# Antibody replacements against a C40 family peptidase

The target is a C40 family peptidase from Eubacteriales: MSPEEGFDCSGFTSYVYKTLFGIKLPRTARDQSGYGQPVSNADIAIGDILCFDWFKDDGICDHVGLYIGNGRYVHASSSDRTYFSDCGAVKEATVVFGRSPVISIRRIIP

The starting antibody Fv, numbered sequentially along its heavy (HC) and light (LC) chains, is: VH: EVQLVESGGGLVQPGGSLRLSCAASGFTFSSYIMSWVRQAPGKGLEWVANISHDGDVTYYLDSLKGRFTISRDNAKNSLYLQMNSLRAEDTAVYYCARKLIEPPRVLDPWGQGTLVTVSS VL: DIQMTQSPSSLSASVGDRVTITCRASQGIYEDLAWYQQKPGKAPKLLLYAASLLQSGVPSRFSGSGSGTDFTLTISSLQPEDFATYYCQQAYRYPLTFGQGTKVEIK

This is the structural model for those sequences.
């Protein structure tokens, strides 16, 4: 996936890591949620992968984003989209620590 | 404009059944967890059930489990609540609501509700 | 189950007054709390989520605070359109539970 083709959430994180660092991430959000090293909320750093349970509320990661510091992350989201061309639009949001919606944080480059 | 429109309410005898529908428009229905919440006349809000975006994970208020079934048809942008073995205490306005994506278990918007009256 | 207790059950106030409604959870819920406004004969409307974050389109006179078990909704200057019943809701665990409501009446 690329900016021109559009992203899903794990496609966006994969594109960033492949393009900037030459690192191939797992294709799915679920598999990315177990990749790299676990990180506590207190130790989160720029570049860490945020793993969310957005769509089923079953404790299994189904969405990922990239932490960019200051309590903020970016992600490709289709939740507000009604057109295919809007799929993979990169958005910025505020992470709320303390359980929800983050179910794990992964560090790819130590 | 996001809209949720409930239908299927009415008068039913104790022990009877009703199926509520909620028609969704103005958003990508298949991307959202959906909810039913009820409110007895003059009373507060009581959560009934949630269903995952694809329908395969459901949660119920324990006292309703086995009598009520939440389901969805994403091809029809529709949410359903099948209510069986109805009792007088099930009398309420039933709201369908959309769970927001990022905040946990927060509901916006709500439909205007459909009244279910269980009375002999 | 997590029980949510609101105080007061009702209040009367004048236009321009500062109004405070409290909500207490029976166990810690972090910041996983939402506030809803419901006008007579209407569906609830989301005001705040995550204890303090204002939903889009909600006037800035509404604010929220708290964490853990004790939460507050404040209306800094009450307006005539704020006549309603207000509910808190814990968003931490199933079953989702609401406070019993606080009815705000304009004098």
């Amino acid at each position: 996936m690329s900016p021109e083709e559009g992203f899903d959430c794990s496609g966006f994180t994969s594109y960033v890591y492949k393009t900037l660092f030459g690192i191939k991430l797992p294709r799915t959000a679920r598999d990315q949620s177990g990749y790299g090293q676990p990180v506590s909320n207190a130790d989160i750093a720029i570049g860490d992968i945020l793993c969310f349970d957005w769509f089923k509320d079953d404790g299994i990661c189904d969405h990922v984003g990239l932490y960019i510091g200051n309590g903020r992350y970016v992600h490709a989201s289709s939740s507000d989209r009604t057109y295919f061309s809007d799929c993979g639009a990169v958005k910025e949001a505020t992470v709320v620590f303390g359980r929800s919606p983050v179910i794990s944080i992964r560090r790819i480059i130590p | 404009e996001v809209q949720l429109v409930e239908s299927g309410g009415g008068l039913v005898q104790p022990g009877g059944s009703l199926r509520l529908s909620c028609a969704a428009s103005g958003f990508t229905f298949s991307s959202y967890i959906m909810s039913w919440v009820r409110q007895a006349p003059g009373k507060g809000l009581e959560w009934v059930a949630n269903i995952s975006h694809d329908g395969d994970v459901t949660y119920y208020l324990d006292s309703l489990k086995g009598r009520f079934t939440i389901s969805r048809d994403n091809a029809k942008n529709s949410l359903y609540l099948q209510m069986n073995s109805l009792r007088a205490e099930d009398t309420a306005v039933y709201y369908c609501a959309r769970k927001l994506i990022e905040p946990p278990r927060v509901l916006d918007p709500w439909g205007q509700g459909t009244l279910v009256t269980v009375s002999s | 189950d997590i029980q949510m207790t609101q105080s007061p059950s009702s209040l009367s106030a004048s236009v321009g007054d500062r109004v405070t409604i409290t909500c207490r959870a029976s166990q810690g819920i972090y910041e996983d709390l939402a506030w809803y406004q419901q006008k007579p004969g209407k569906a609830p409307k989301l005001l705040l989520y995550a204890a303090s974050l204002l939903q889009s389109g909600v006037p800035s006179r509404f604010s929220g605070s708290g964490s853990g078990t004790d939460f507050t909704l404040t209306i800094s200057s009450l307006q005539p359109e704020d006549f309603a019943t207000y509910y808190c809701q814990q968003a931490y665990r199933y079953p989702l539970t609401f406070g019993q409501g606080t009815k705000v009446e304009i004098k």

Every structure and binding effect described here is computed, not measured.

## 1. HC Pro104Val and HC Arg105Asp

HC Pro104 rests on target Ser100, and HC Arg105 forms a salt bridge with target Asp57. In this mutant, the predicted interaction is greatly weakened. HC Val104 meets target Val96, while HC Asp105 hydrogen-bonds to target Ser100 but sits near target Asp57, which probably repels it.

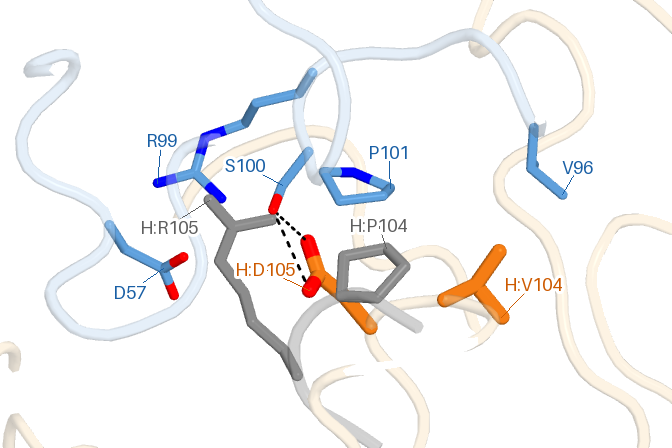
HC Pro104Val and HC Arg105Asp near target Asp57 and Ser100, with old side chains gray, new ones orange and target residues blue. Dashes in these pictures mark polar contacts in a single prediction; a bond that most other predictions lack is treated as absent in the text.

## 2. HC Asp54Thr and LC Tyr92Trp

HC Asp54 pairs with target Lys56, and LC Tyr92 hydrogen-bonds to target Arg99. This mutant is predicted to perform worse than the starting design. Neither new residue makes a steady contact, and the lost salt bridge is a plausible cost.

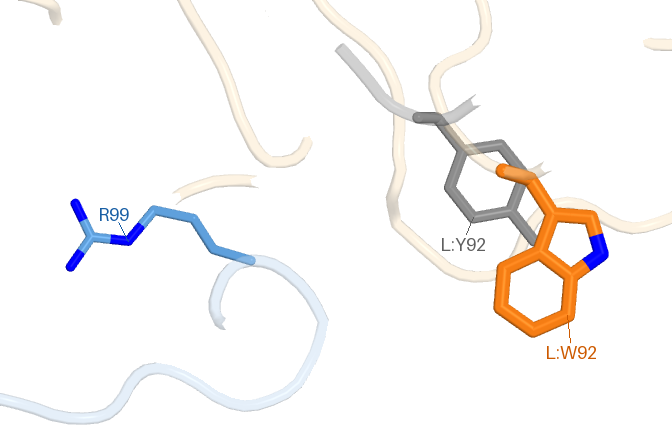
LC Tyr92Trp beside target Arg99.

## 3. HC Tyr32Phe and HC Ser52Ala

HC Tyr32 grazes target Ser79, and HC Ser52 lies against target Lys56. The computed consequence is essentially preserved binding, and the starting design stays. HC Phe32 has no steady partner and HC Ala52 still meets the lysine, so neither hydroxyl seems essential.

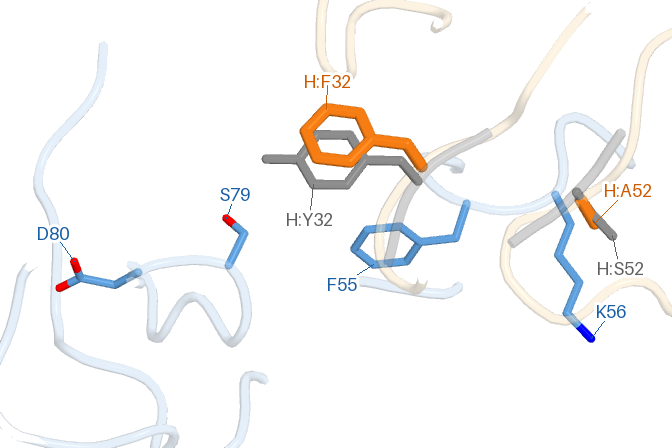
HC Tyr32Phe and HC Ser52Ala near target Lys56 and Ser79.

## 4. HC Ile33Phe and HC Ile101Gly

HC Ile33 contacts target Phe55 and Lys56, while HC Ile101 covers target Trp54, Phe55 and Ser79. With these replacements, the modelled hold loosens sharply. No reliable pose emerges; crowding from phenylalanine or lost hydrophobic surface at glycine could be responsible.

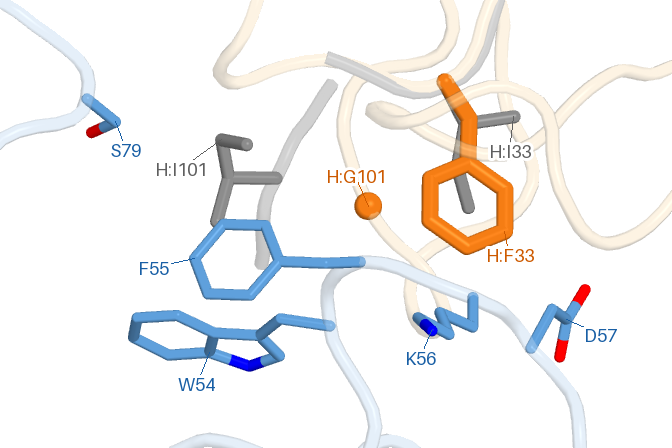
HC Ile33Phe and HC Ile101Gly laid onto the earlier pose, near target Trp54 and Phe55.

## 5. HC Thr28Gln and LC Tyr92Ile

HC Thr28 only brushes target Arg81, whereas LC Tyr92 lies against target Arg99 and hydrogen-bonds to it. Predicted binding improves, and both replacements enter the best design so far.

HC Gln28 reaches target Ser79 and bonds to its backbone, while LC Ile92 has no steady contact. The pose shifts, and HC Glu102 leaves target Trp54 and Tyr73 for target Ser100 and Pro101. Glutamine's longer reach or the new seating may explain the gain, but neither replacement can be credited alone.

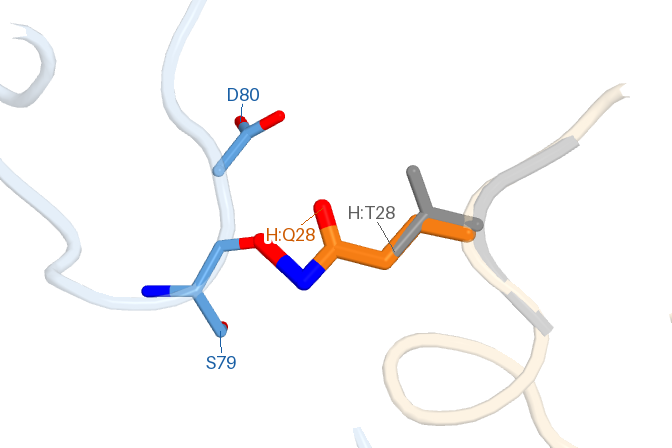
HC Thr28Gln near target Ser79 and Asp80, with the old binder laid onto the new pose.

## 6. HC Ser52Glu and HC Glu102Gln

HC Ser52 adjoins target Lys56, and HC Glu102 hydrogen-bonds to target Ser100. In this mutant, the computed interaction is much weaker. The pose is uncertain, but a third acid near HC Asp54 and HC Asp56 may overcrowd the lysine's surroundings.

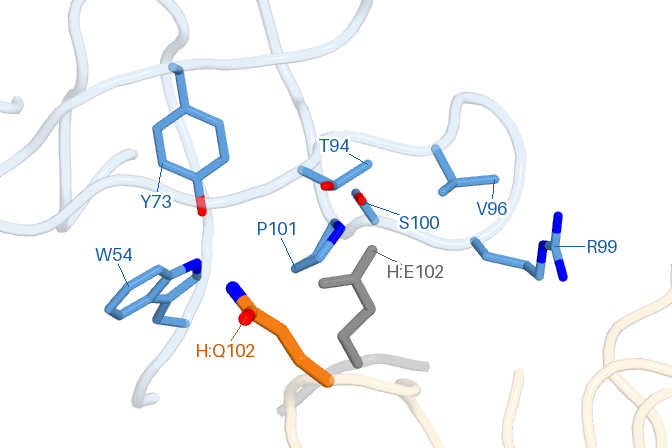
HC Glu102Gln laid onto the earlier pose, near target Ser100 and Pro101.

## 7. HC Glu102Leu and HC Arg105Gln

HC Glu102 engages target Ser100 and Pro101, and HC Arg105 pairs with target Asp57. The mutant is predicted to perform far worse than the best design so far. HC Leu102 merely skims the proline, and HC Gln105 offers the aspartate a neutral hydrogen bond, probably a poor substitute for a salt bridge.

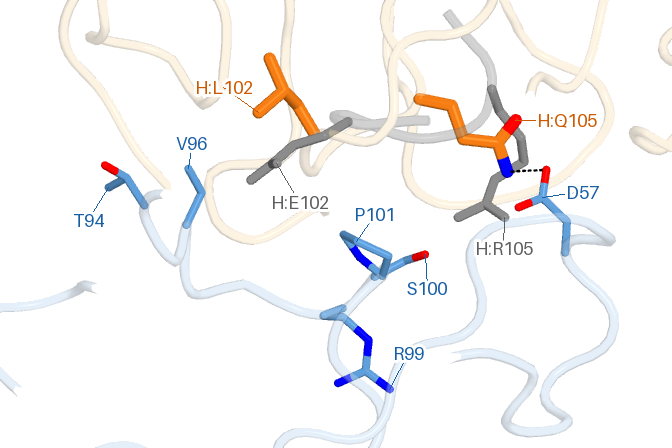
HC Glu102Leu and HC Arg105Gln near target Asp57, Ser100 and Pro101.

## 8. HC Ser31Gly and HC Arg105Met

HC Ser31 lightly touches target Phe55 and Ser79, while HC Arg105 balances the charge of target Asp57. The expected consequence is weaker binding. HC Gly31 still grazes the phenylalanine, and HC Met105 lies against the aspartate, suggesting that packing cannot stand in for charge.

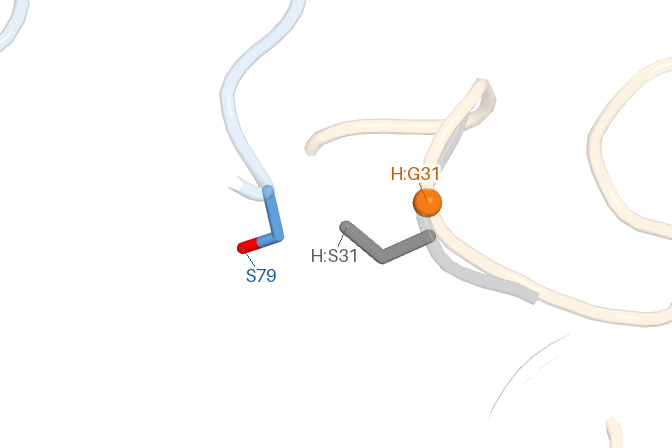
HC Ser31Gly beside target Ser79.

## 9. HC His53Trp and HC Asp56Leu

HC His53 sits against target Phe55 and Lys56, with a backbone hydrogen bond to the former; HC Asp56 forms a salt bridge with the latter. With both replaced, the predicted hold loosens greatly. No dependable pose results, though leucine cannot pair with a charge and tryptophan may be too bulky.

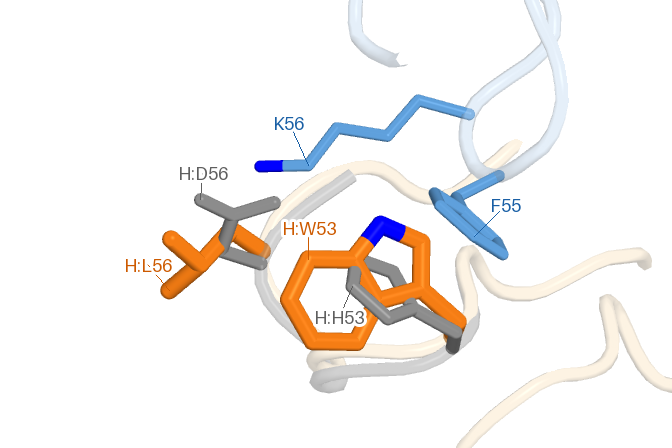
HC His53Trp and HC Asp56Leu laid onto the earlier pose, near target Phe55 and Lys56.

## 10. HC Val57Ser and HC Glu102Asp

HC Val57 flanks target Lys56, and HC Glu102 contacts target Ser100 and Pro101. Modelled binding deteriorates severely. In a shifted pose, HC Ser57 scarcely reaches the lysine and HC Asp102 just brushes target Ala93. Losing valine's nonpolar support may unseat the binder, though the shorter acid could contribute.

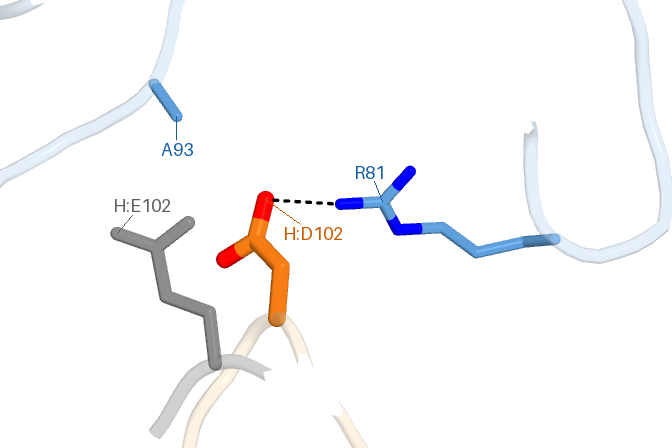
HC Glu102Asp near target Arg81 and Ala93, with the old binder laid onto the new pose.

## 11. HC Gln28Thr and HC Lys99Ile

HC Gln28 bonds to the backbone of target Ser79, and HC Lys99 leans on target Asp57. In this mutant, the predicted interaction is weakened. Neither new residue holds a contact, the pose moves, and HC Glu102 leaves target Ser100. This fits the idea that the glutamine steadies the seating.

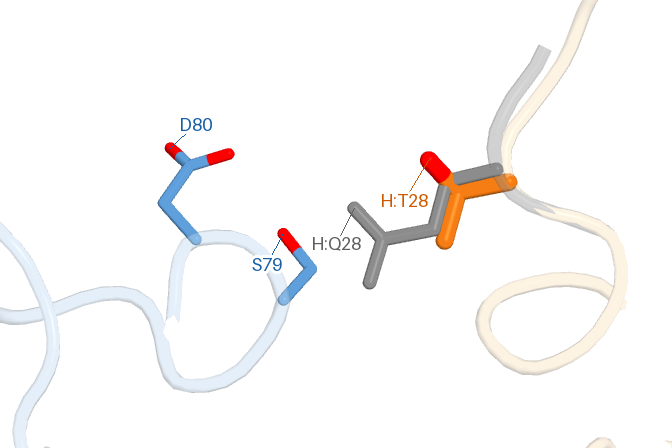
HC Gln28Thr near target Ser79 and Asp80.

## 12. HC His53Arg and LC Tyr94Arg

HC His53 contacts target Phe55 and Lys56, and LC Tyr94 hydrogen-bonds to target Asp57. The mutant is computed to perform far worse than the best design so far. Without a trustworthy pose, repulsion between HC Arg53 and target Lys56 is only a guess.

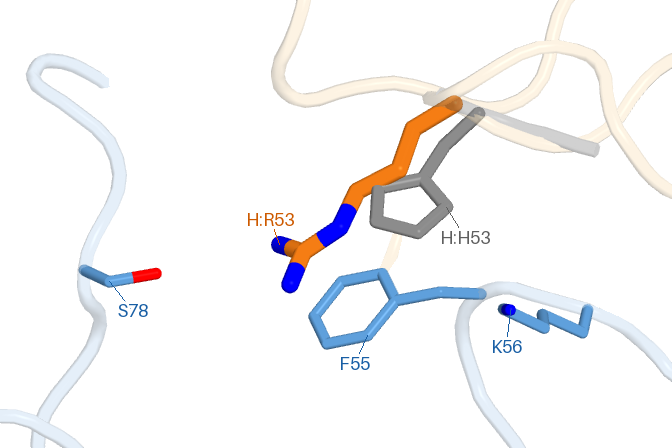
HC His53Arg near target Phe55 and Lys56.

## 13. HC Asp56Ser and HC Tyr59Asp

HC Asp56 pairs with target Lys56, while HC Tyr59 bonds to the backbone of target Lys56 and Asp57. The predicted consequence is much weaker binding. HC Ser56 keeps a hydrogen bond to the lysine, but HC Asp59 has no steady partner. A new salt bridge between LC Glu31 and target Arg99 apparently cannot compensate.

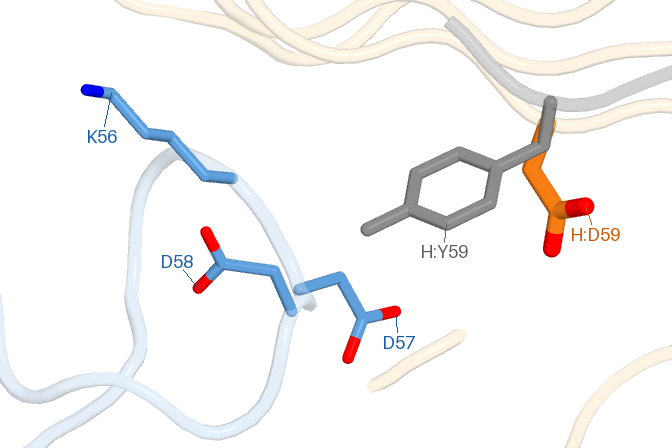
HC Tyr59Asp near target Lys56, Asp57 and Asp58.

## 14. HC Arg105Asn and LC Leu53Tyr

HC Arg105 bridges to target Asp57, and LC Leu53 rests on target Arg99. With these replacements, the modelled hold loosens. Both contacts become marginal, perhaps because asparagine is too short and tyrosine fits less snugly.

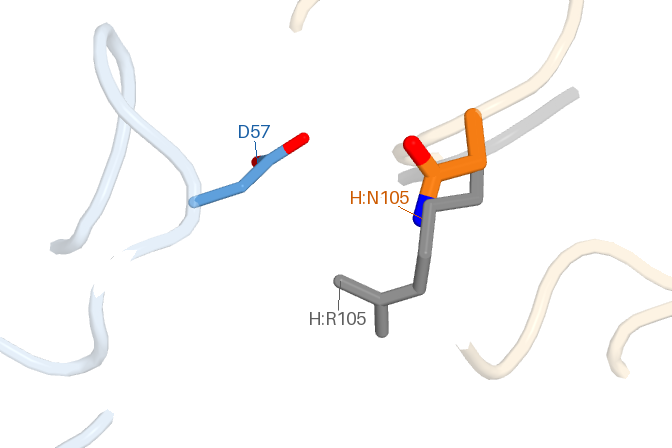
HC Arg105Asn beside target Asp57.

## 15. HC Lys99Ile and HC Glu102Asp

HC Lys99 touches target Asp57, while HC Glu102 engages target Ser100 and Pro101. Predicted binding improves over the best design so far, and both replacements are carried forward.

HC Asp102 keeps the glutamate's contacts, including the hydrogen bond. HC Ile99 has no steady target contact, but HC Arg105 now adds packing to its salt bridge, so removing a nearby positive charge may let it settle. Each replacement also appears in a losing pair, which suggests that context matters.

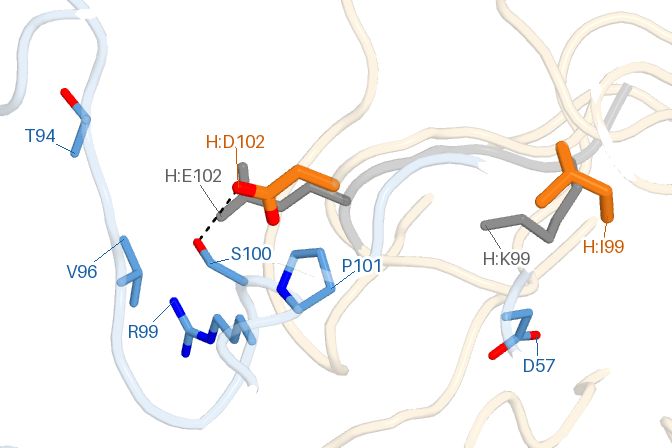
HC Lys99Ile and HC Glu102Asp near target Asp57, Ser100 and Pro101.

## 16. HC Ser31Asn and HC Arg105Lys

HC Ser31 grazes target Phe55, and HC Arg105 lies against target Asp57 in a salt bridge. In this mutant, the computed interaction is weakened. The same contacts persist, so they do not explain the loss; arginine's broader hydrogen-bonding group may suit the carboxylate better.

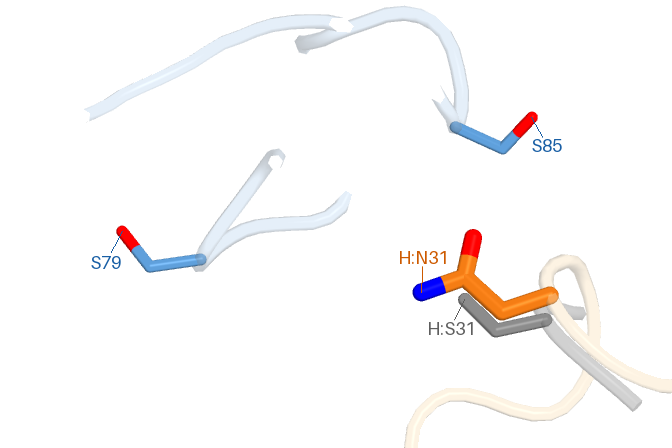
HC Ser31Asn near target Ser79 and Ser85.

## 17. HC Asp56Tyr and HC Arg105His

HC Asp56 and HC Arg105 form salt bridges with target Lys56 and Asp57, respectively. The mutant is predicted to perform far worse than the best design so far. No convincing pose emerges, plausibly because both charge pairs are removed together.

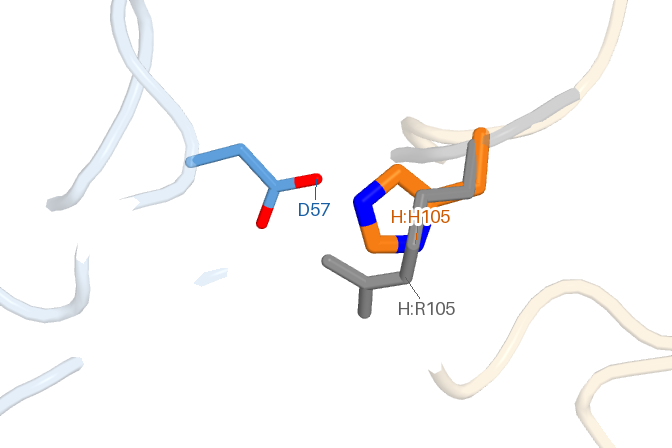
HC Arg105His laid onto the earlier pose, beside target Asp57.

## The final design and what the target wants

Mutant 15 is the overall best, carrying HC Thr28Gln, HC Lys99Ile, HC Glu102Asp and LC Tyr92Ile. It is predicted to bind far better than the start, with moderate confidence in the interface.

Its sequence is: VH: EVQLVESGGGLVQPGGSLRLSCAASGFQFSSYIMSWVRQAPGKGLEWVANISHDGDVTYYLDSLKGRFTISRDNAKNSLYLQMNSLRAEDTAVYYCARILIDPPRVLDPWGQGTLVTVSS VL: DIQMTQSPSSLSASVGDRVTITCRASQGIYEDLAWYQQKPGKAPKLLLYAASLLQSGVPSRFSGSGSGTDFTLTISSLQPEDFATYYCQQAIRYPLTFGQGTKVEIK

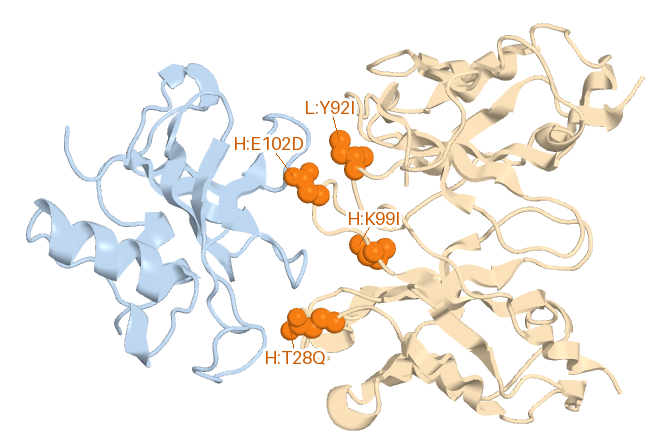
The final complex, with the target pale blue, the binder pale orange and side chains that differ from the start as orange spheres.

The predictions favor a binder that complements the target loop from Trp54 to Asp57. Its two aromatic residues take hydrophobic cover from HC Ile33 and HC Ile101, alongside HC His53. Target Lys56 wants the acids HC Asp54 and HC Asp56, nonpolar support from HC Val57 and a small residue at HC 52. Target Asp57 wants HC Arg105 and hydrogen bonds from HC Tyr59 and LC Tyr94.

Beyond that loop, the predictions favor an acid at HC 102 facing target Ser100, best as aspartate together with HC Ile99. They also favor keeping HC Gln28 and the contact of LC Leu53 with target Arg99. Since replacements come in pairs, these preferences are inferences, but they argue against bulky residues around target Phe55 and Lys56, removing the lysine's acidic partners, and replacing HC Arg105, even with lysine.